# Tuning a nanobody against a clostridial DnaJ domain

The target, a DnaJ domain-containing protein from Clostridium: MDNLYDILQIDDKTRDIEIKKAYIKMLRKYPPEKCSEEFKKIREAYEILIDPVLKAEYNAFINHKDNINEYRKKVTMH

The starting nanobody binder: DVQLVESGGGLVQPGGSLRLSCAASESLSSFYRMAWYRQGPGEQRELVAVISSDGSTAYADSVKGRFTISRDNAKNMVYLLMSNLRPEDTAVYYCNRLGRGPWGQGTQVTVSS

Predicted complex (target, then binder):
């Protein structure tokens, strides 16, 4: 199951304005009228990660399973 | 708005089992993920189980191996099978899409000897 940060191609340190920009970028890549399943995933990720309460609930849920910061560091250090 | 009706809660002894049900007023296929949340006395709401439209599942560590989420899209139903229940599982359980409301009334699960 893909985590929500990976769906938007961001990390857990991304600020709200940049989360919104990432959402818009993903919608351009996967337009809702052509990519309805991808759109559902992208909208879900945005709605959760932009809301402080929903984000905190999600982060607690993935805490043990997800090393998102370590994954992002490894990808960017190449 | 989607209306969600949770049922199947009750009083059980430690080690017992319950199956929770969630009836949705609209097709579940419009949502990518469905989830169960719970809120214990004086606690913050916790996401405990998630199921995606492709049937893949994930669980909070506190319930992993004891709870099983499932969905029946034809019936617009989501289920939570809870096994080996413990007093710390005592909570109001809510079904929803992964994310914002609307929230149903929930169903109370009380685990007490």
């Amino acid at each position: 199951m893909d985590n929500l940060y990976d769906i938007l191609q961001i990390d857990d340190k991304t600020r709200d304005i940049e989360i919104k920009k990432a959402y818009i970028k993903m919608l351009r890549k996967y337009p809702p009228e052509k990519c309805s399943e991808e759109f559902k995933k992208i909208r879900e990720a945005y709605e959760i990660l932009i809301d402080p309460v929903l984000k905190a609930e999600y982060n607690a849920f993935i805490n043990h399973k997800d090393n998102i910061n370590e994954y992002r560091k490894k990808v960017t250090m190449h | 708005d989607v209306q969600l009706v949770e049922s199947g809660g009750g009083l059980v002894q430690p080690g017992g089992s319950l199956r929770l049900s969630c009836a949705a007023s609209e097709s579940l296929s419009s949502f990518y993920r469905m989830a169960w949340y719970r809120q214990g006395p004086g606690e913050q709401r916790e996401l405990v189980a998630v199921i995606s439209s492709d049937g893949s599942t994930a669980y909070a560590d506190s319930v992993k191996g004891r709870f099983t989420i499932s969905r029946d899209n034809a019936k617009n139903m989501v289920y939570l099978l809870m096994s080996n229940l413990r007093p710390e599982d005592t909570a109001v359980y809510y079904c929803n899409r992964l994310g914002r409301g609307p929230w149903g009334q929930g169903t109370q699960v009380t685990v007490s000897s």

The site is mostly helical, including the target's charged Glu37–Glu47 stretch and hydrophobic Ile48, Leu54 and Phe61, alongside its N-terminal Met1. Numbering is sequential along each chain, not an antibody scheme.

Every structure and binding effect here is a computational prediction, not a measurement. Each mutant is compared with the parent sequence, the best design so far.

## Mutant 1

Problem: How does Ser29→Asn affect recognition of the target?

Solution: Predicted recognition is essentially unchanged, so serine stays. Both CDR1 residues hydrogen-bond to target Lys40 through the backbone, which probably makes the side chain unimportant.

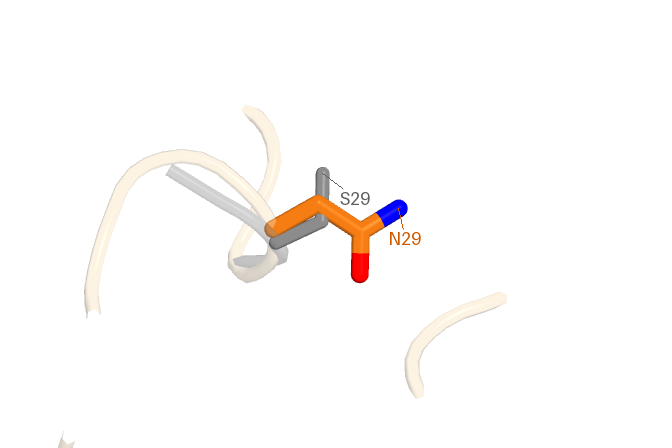
Ser29→Asn, with no target residue near enough to draw; close-ups show old side chains gray, new ones orange and target residues blue. Dashes in these pictures mark polar contacts in a single prediction; the discussion ignores those that don't recur across predictions.

## Mutant 2

Problem: Where does Tyr32→Glu + Leu98→Arg rank against the parent sequence?

Solution: Far below it in predicted binding. CDR1's Tyr32 rests against target Lys41, and CDR3's Leu98 against target Glu44 and Ile48. The mutant has no reliable pose. Charges may suit these packing roles poorly, but neither mutation is isolated.

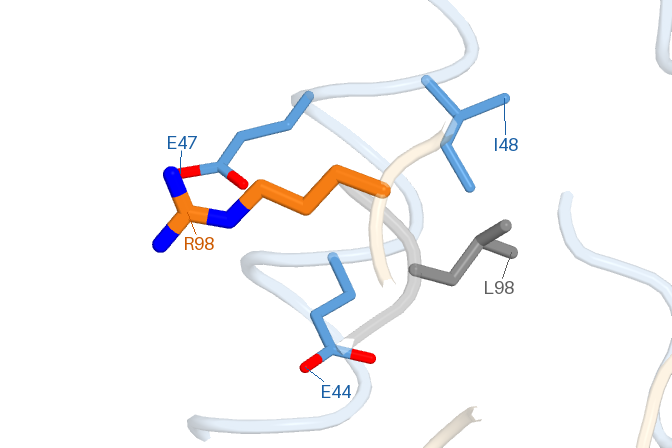
Leu98→Arg with target Glu44, Glu47 and Ile48.

## Mutant 3

Problem: What consequence does Ala58→Asp have?

Solution: Predicted binding becomes stronger, and the mutation is carried forward. Both CDR2 residues lie against target Met1 and Phe61, so the contacts do not explain the gain.

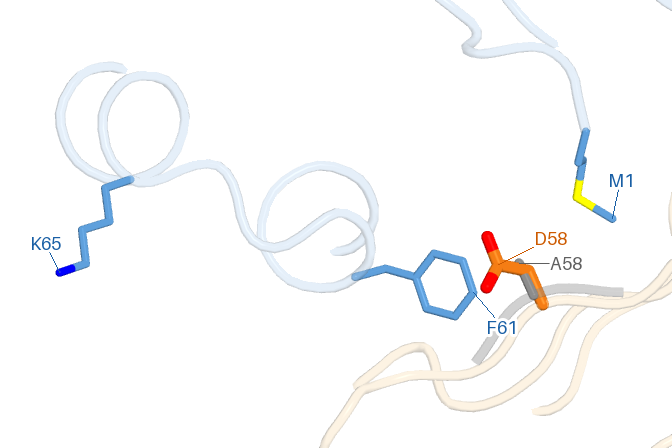
Ala58→Asp with target Met1, Phe61 and Lys65.

## Mutant 4

Problem: Does Gly99→Met compromise binding?

Solution: Yes, the prediction is weaker. This CDR3 glycine only grazes target Glu47, Ile48 and Leu54, whereas methionine presses against Glu47. Despite added contacts elsewhere, a side chain may fit poorly in the loop as it stands.

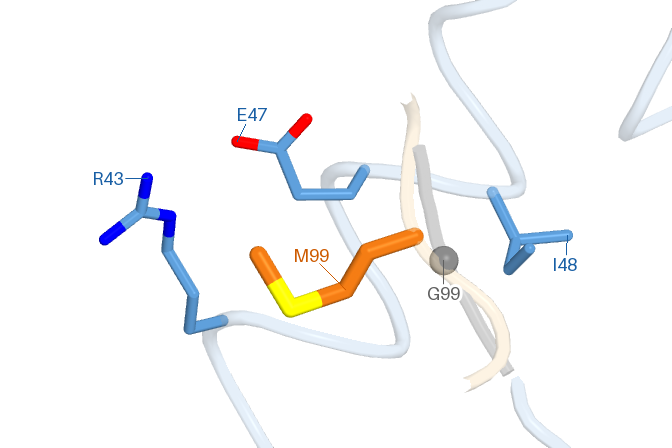
Gly99→Met with target Arg43, Glu47 and Ile48.

## Mutant 5

Problem: Is Tyr32→Trp a stronger binder, a weaker one, or no different?

Solution: A weaker binder, as modelled. Tyrosine contacts target Lys40, Lys41 and Glu44; tryptophan keeps only Lys41. Binder Arg33 also loses its backbone hydrogen bond to Glu44, suggesting that the larger ring unsettles CDR1.

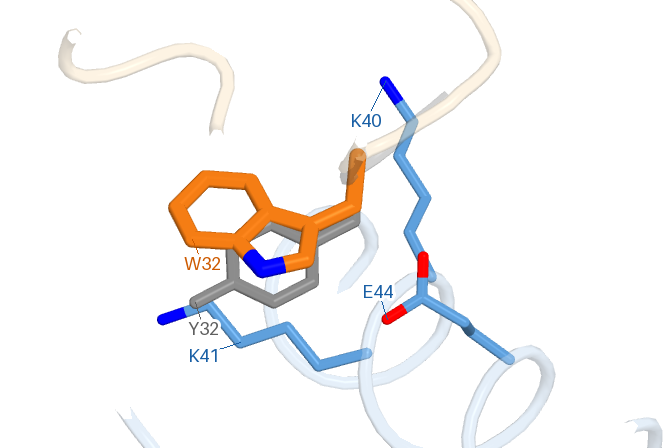
Tyr32→Trp with target Lys40, Lys41 and Glu44.

## Mutant 6

Problem: Does Thr57→Trp damage binding?

Solution: No, predicted binding holds steady, and threonine stays. Either CDR2 residue merely brushes target Met1, so the extra bulk apparently finds little to grip.

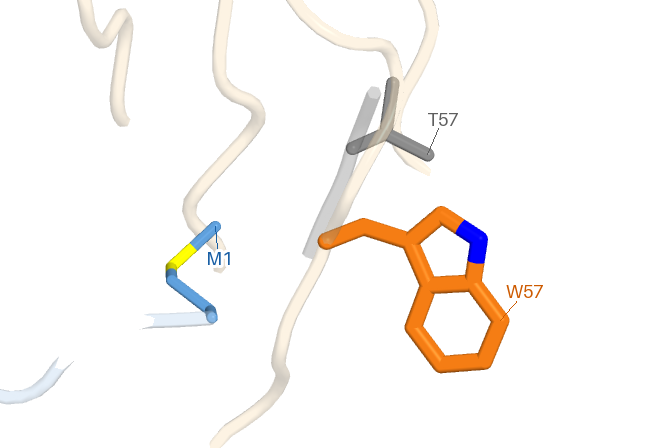
Thr57→Trp with target Met1.

## Mutant 7

Problem: What does Arg33→Tyr do to recognition?

Solution: Predicted recognition improves, and tyrosine joins the parent sequence. In CDR1, arginine forms a salt bridge with target Glu44 and a hydrogen bond to target Asp2's backbone. Tyrosine gives up both, keeps the Met1 contact and backbone bond to Glu44, and adds packing against target Leu4 and Lys41. Binder Tyr32 gains its own backbone bond to Glu44. An aromatic ring seems to suit this partly hydrophobic patch better than a charge.

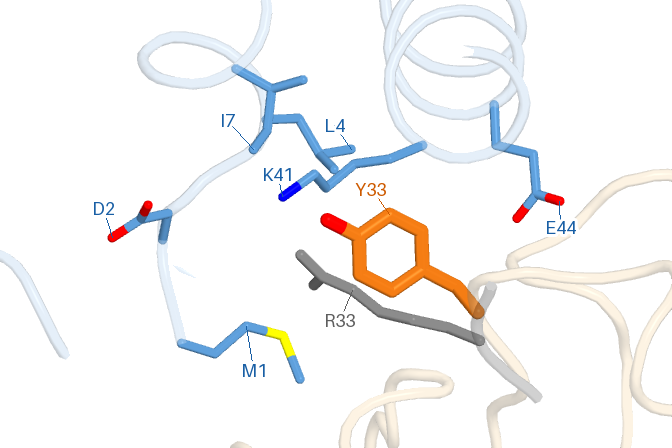
Arg33→Tyr with target Met1, Asp2, Leu4, Lys41 and Glu44.

## Mutant 8

Problem: How should Tyr32→Asp + Tyr59→Arg be ranked?

Solution: Far below the parent sequence in predicted binding. Asp32 gains a salt bridge to target Lys41 but loses contact with Lys40, while CDR2 position 59 still only skims target Phe61. Losing the ring at 32 is a plausible cause, though the pair leaves this uncertain.

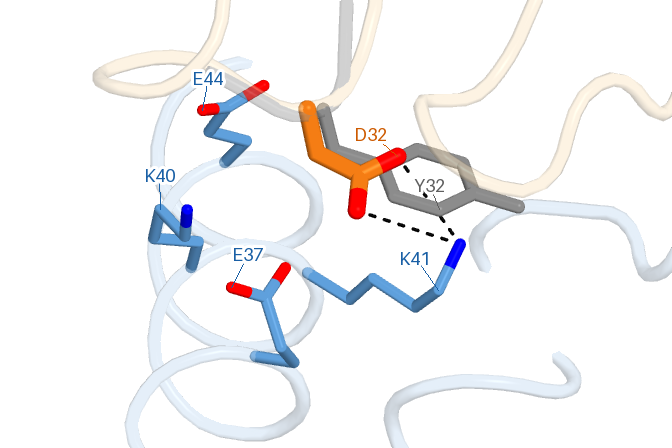
Tyr32→Asp with target Glu37, Lys40, Lys41 and Glu44.

## Mutant 9

Problem: What follows from Gly99→Asn?

Solution: Predicted binding becomes weaker. Asparagine settles against target Leu54, which glycine hardly reaches, but binder Arg100 loses its packing against target Glu47, and binder Arg45 its salt bridge to target Glu57. The side chain may displace its neighbour.

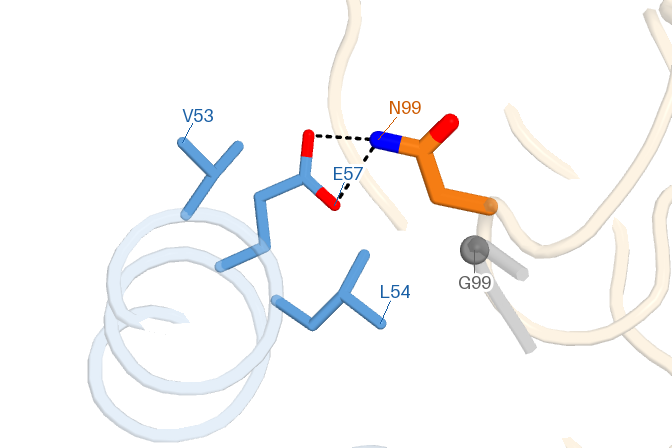
Gly99→Asn with target Val53, Leu54 and Glu57.

## Mutant 10

Problem: Does Tyr32→Gln + Tyr33→His compromise binding?

Solution: Yes, severely, in the prediction. Gln32 retains only target Lys41. His33 hydrogen-bonds to target Glu44 but lets go of Leu4 and Lys41. Polar replacements seem not to make up for lost tyrosine packing, though their separate costs are unclear here.

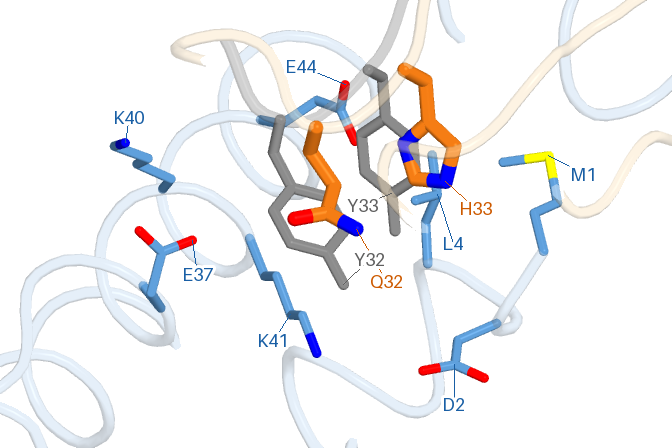
Tyr32→Gln + Tyr33→His with target Met1, Leu4, Lys40, Lys41 and Glu44.

## Mutant 11

Problem: Is Gly99→Asn + Arg100→Gln stronger, weaker or unchanged?

Solution: A stronger predicted binder, and both mutations are kept. Arg100 lies against target Glu47 and Ile48, with a salt bridge to Glu47. Gln100 instead contacts target Leu54 and hydrogen-bonds to Glu57, while Asn99 packs against target Glu44 and Ile48 and hydrogen-bonds to Glu47. Since Asn99 alone is unfavorable, replacing arginine may free room for it; Gln100 is not tested alone.

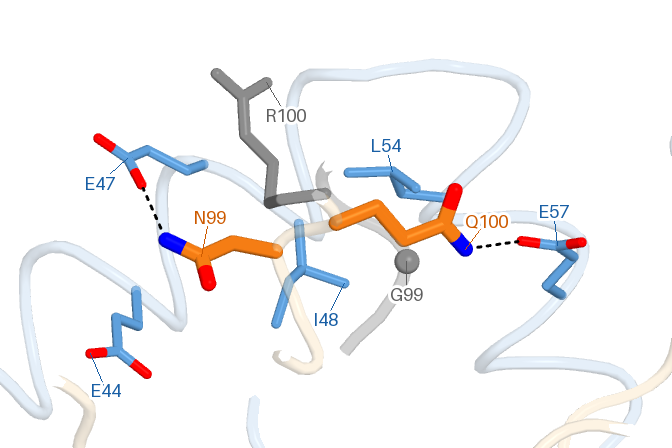
Gly99→Asn + Arg100→Gln with target Glu44, Glu47, Ile48, Leu54 and Glu57, the old binder laid onto the new pose.

## Mutant 12

Problem: Does Asp58→Tyr + Gln100→Leu damage binding?

Solution: It does; predicted binding suffers greatly. No dependable pose emerges. Tyrosine might crowd target Met1 and Phe61, where aspartate sits, and leucine cannot make glutamine's hydrogen bond to target Glu57. Either could be responsible.

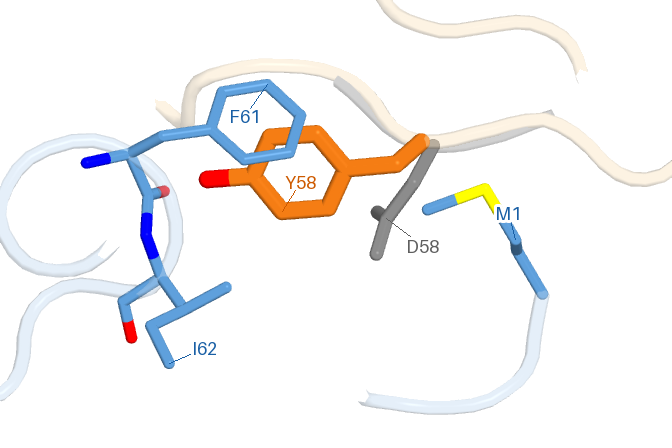
Asp58→Tyr with target Met1, Phe61 and Ile62, the mutant laid onto the earlier pose.

## Mutant 13

Problem: How does Asn99→Ser affect recognition?

Solution: Predicted recognition looks much the same, and asparagine stays. Serine keeps the hydrogen bond to target Glu47 but not the packing against Glu44 and Ile48, which therefore seems dispensable.

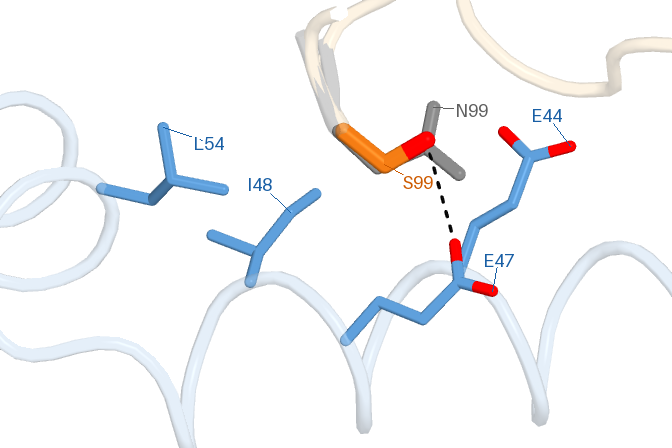
Asn99→Ser with target Glu44, Glu47, Ile48 and Leu54.

## Mutant 14

Problem: Where does Tyr32→Gln rank?

Solution: Far below the parent sequence in predicted binding. Glutamine preserves the contacts with target Lys40 and Lys41 and the backbone bond to Glu44. However, binder Ser29 and Tyr33 lose their backbone bonds to the target, suggesting that Tyr32 braces the whole loop.

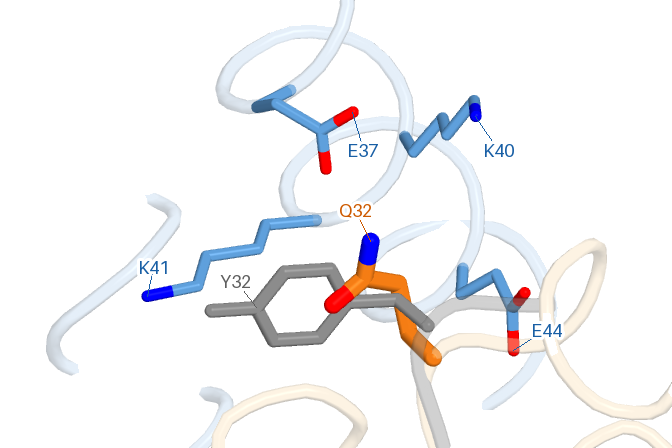
Tyr32→Gln with target Glu37, Lys40, Lys41 and Glu44.

## Mutant 15

Problem: What consequence does Ser30→Glu + Asn99→Val have?

Solution: Essentially none is predicted, and neither is kept. CDR1 position 30 remains at the fringe of target Lys40 and Glu44. Val99 lies against target Glu44, Glu47 and Ile48 without asparagine's hydrogen bond, so packing may substitute for it, unless the two mutations offset each other.

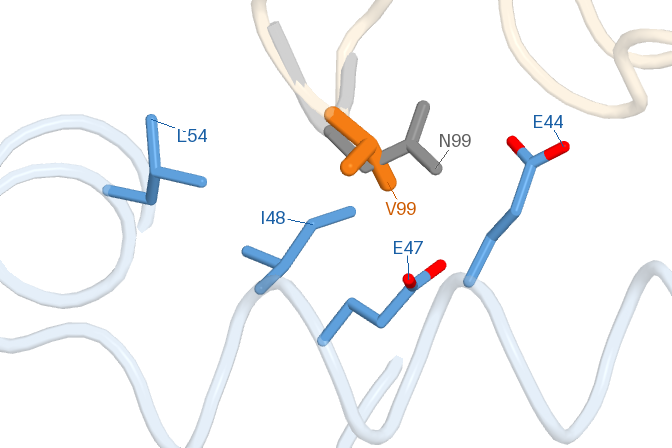
Asn99→Val with target Glu44, Glu47, Ile48 and Leu54.

## Mutant 16

Problem: Does Ser53→Leu compromise binding?

Solution: No, predicted binding is intact but no better, so serine stays. In CDR2, leucine reaches target Glu37, which serine scarcely meets. A hydrophobic group probably gains little beside a carboxylate.

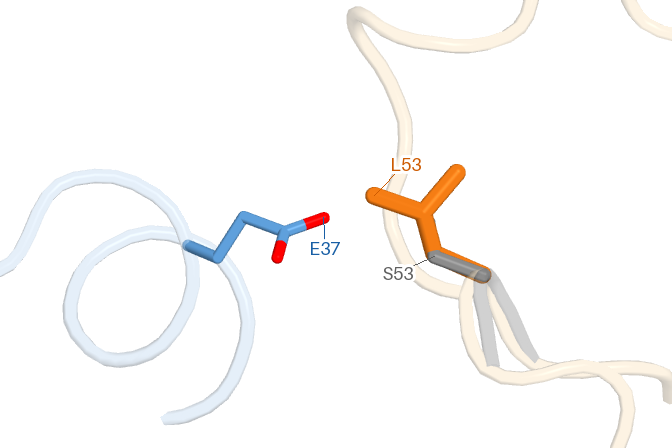
Ser53→Leu with target Glu37.

## Mutant 17

Problem: Is Tyr59→Phe stronger, weaker or unchanged?

Solution: No real change is predicted, and tyrosine stays. Both rings only skim target Phe61, so the hydroxyl appears to contribute little.

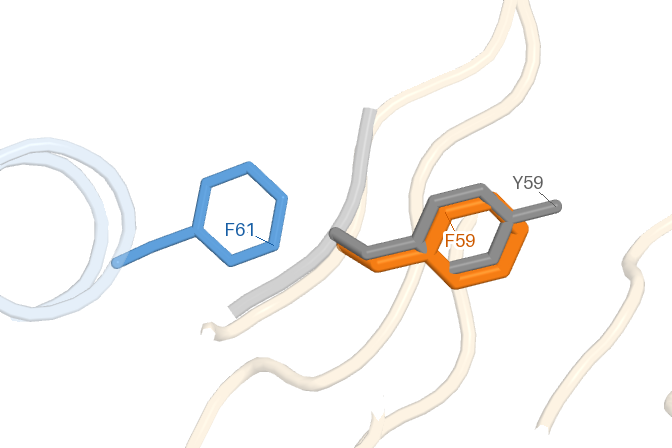
Tyr59→Phe with target Phe61.

## Mutant 18

Problem: Does Tyr33→Arg damage binding?

Solution: It does; predicted binding falls sharply. Arginine restores the salt bridge to target Glu44 and the bond to Asp2's backbone, but forfeits packing against Leu4 and Lys41. Binder Gln100 also loses its bond to target Glu57. Again, the ring seems worth more than the ion pair.

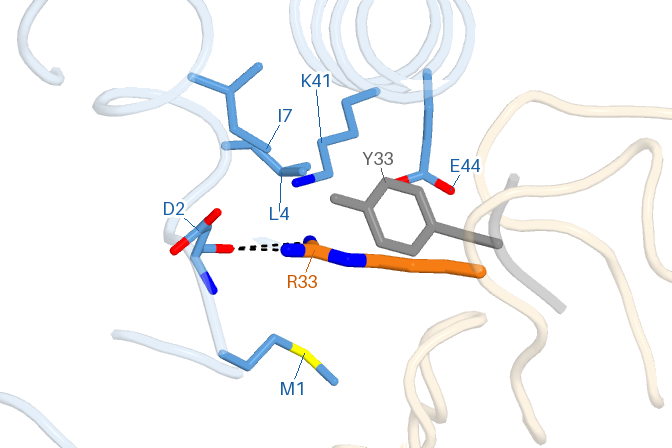
Tyr33→Arg with target Met1, Asp2, Leu4, Lys41 and Glu44.

## Mutant 19

Problem: What does Gln100→Asp do to recognition?

Solution: Predicted recognition suffers badly, and the pose becomes uncertain. Glutamine contacts target Leu54 and hydrogen-bonds to Glu57; aspartate is shorter and would probably be repelled by that glutamate.

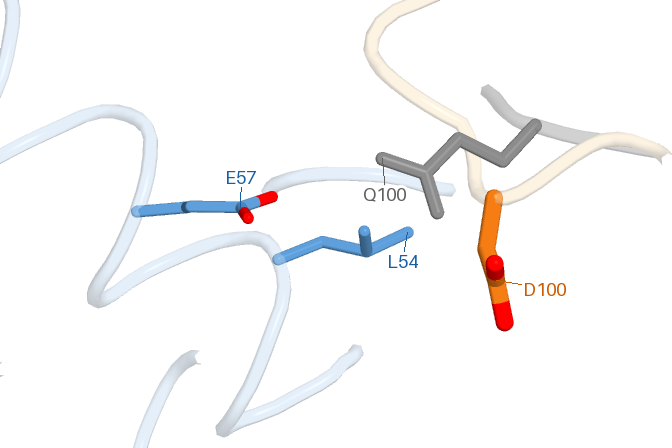
Gln100→Asp with target Leu54 and Glu57.

## What the target wants

The best design carries Arg33→Tyr + Ala58→Asp + Gly99→Asn + Arg100→Gln and is predicted to bind far better than the start, with a confidently modelled interface.

Its sequence: DVQLVESGGGLVQPGGSLRLSCAASESLSSFYYMAWYRQGPGEQRELVAVISSDGSTDYADSVKGRFTISRDNAKNMVYLLMSNLRPEDTAVYYCNRLNQGPWGQGTQVTVSS

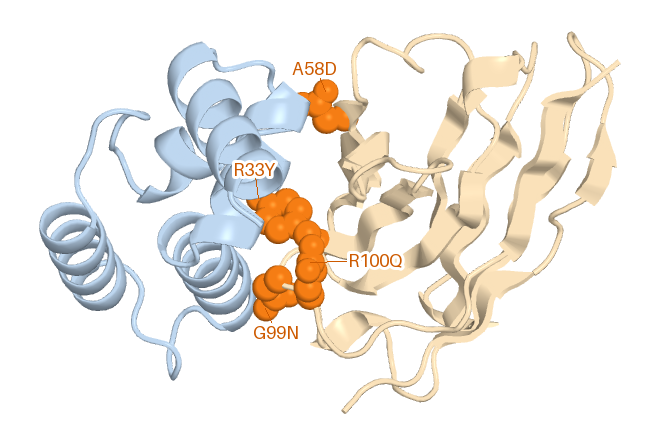
The final complex, target pale blue and binder pale orange, with side chains that differ from the start as orange spheres.

The predictions favor two CDR1 tyrosines: Tyr32 against target Lys40 and Lys41, and Tyr33 against target Met1, Leu4 and Lys41, both making backbone bonds to target Glu44. Binder Leu47, Val50 and Ala60 cover target Phe61, where Asp58 is preferred to alanine.

In CDR3, Leu98 meets target Ile48, and the predictions favor neutral, polar Gln100 beside target Leu54 and Glu57. With that glutamine present, position 99 accepts a compact side chain: asparagine, serine or probably valine. Binder positions 29, 53, 57 and 59 tolerate single substitutions without gain.

The predictions argue against replacing either CDR1 tyrosine, even to win a salt bridge, against aspartate at 100, and against filling position 99 while Arg100 remains.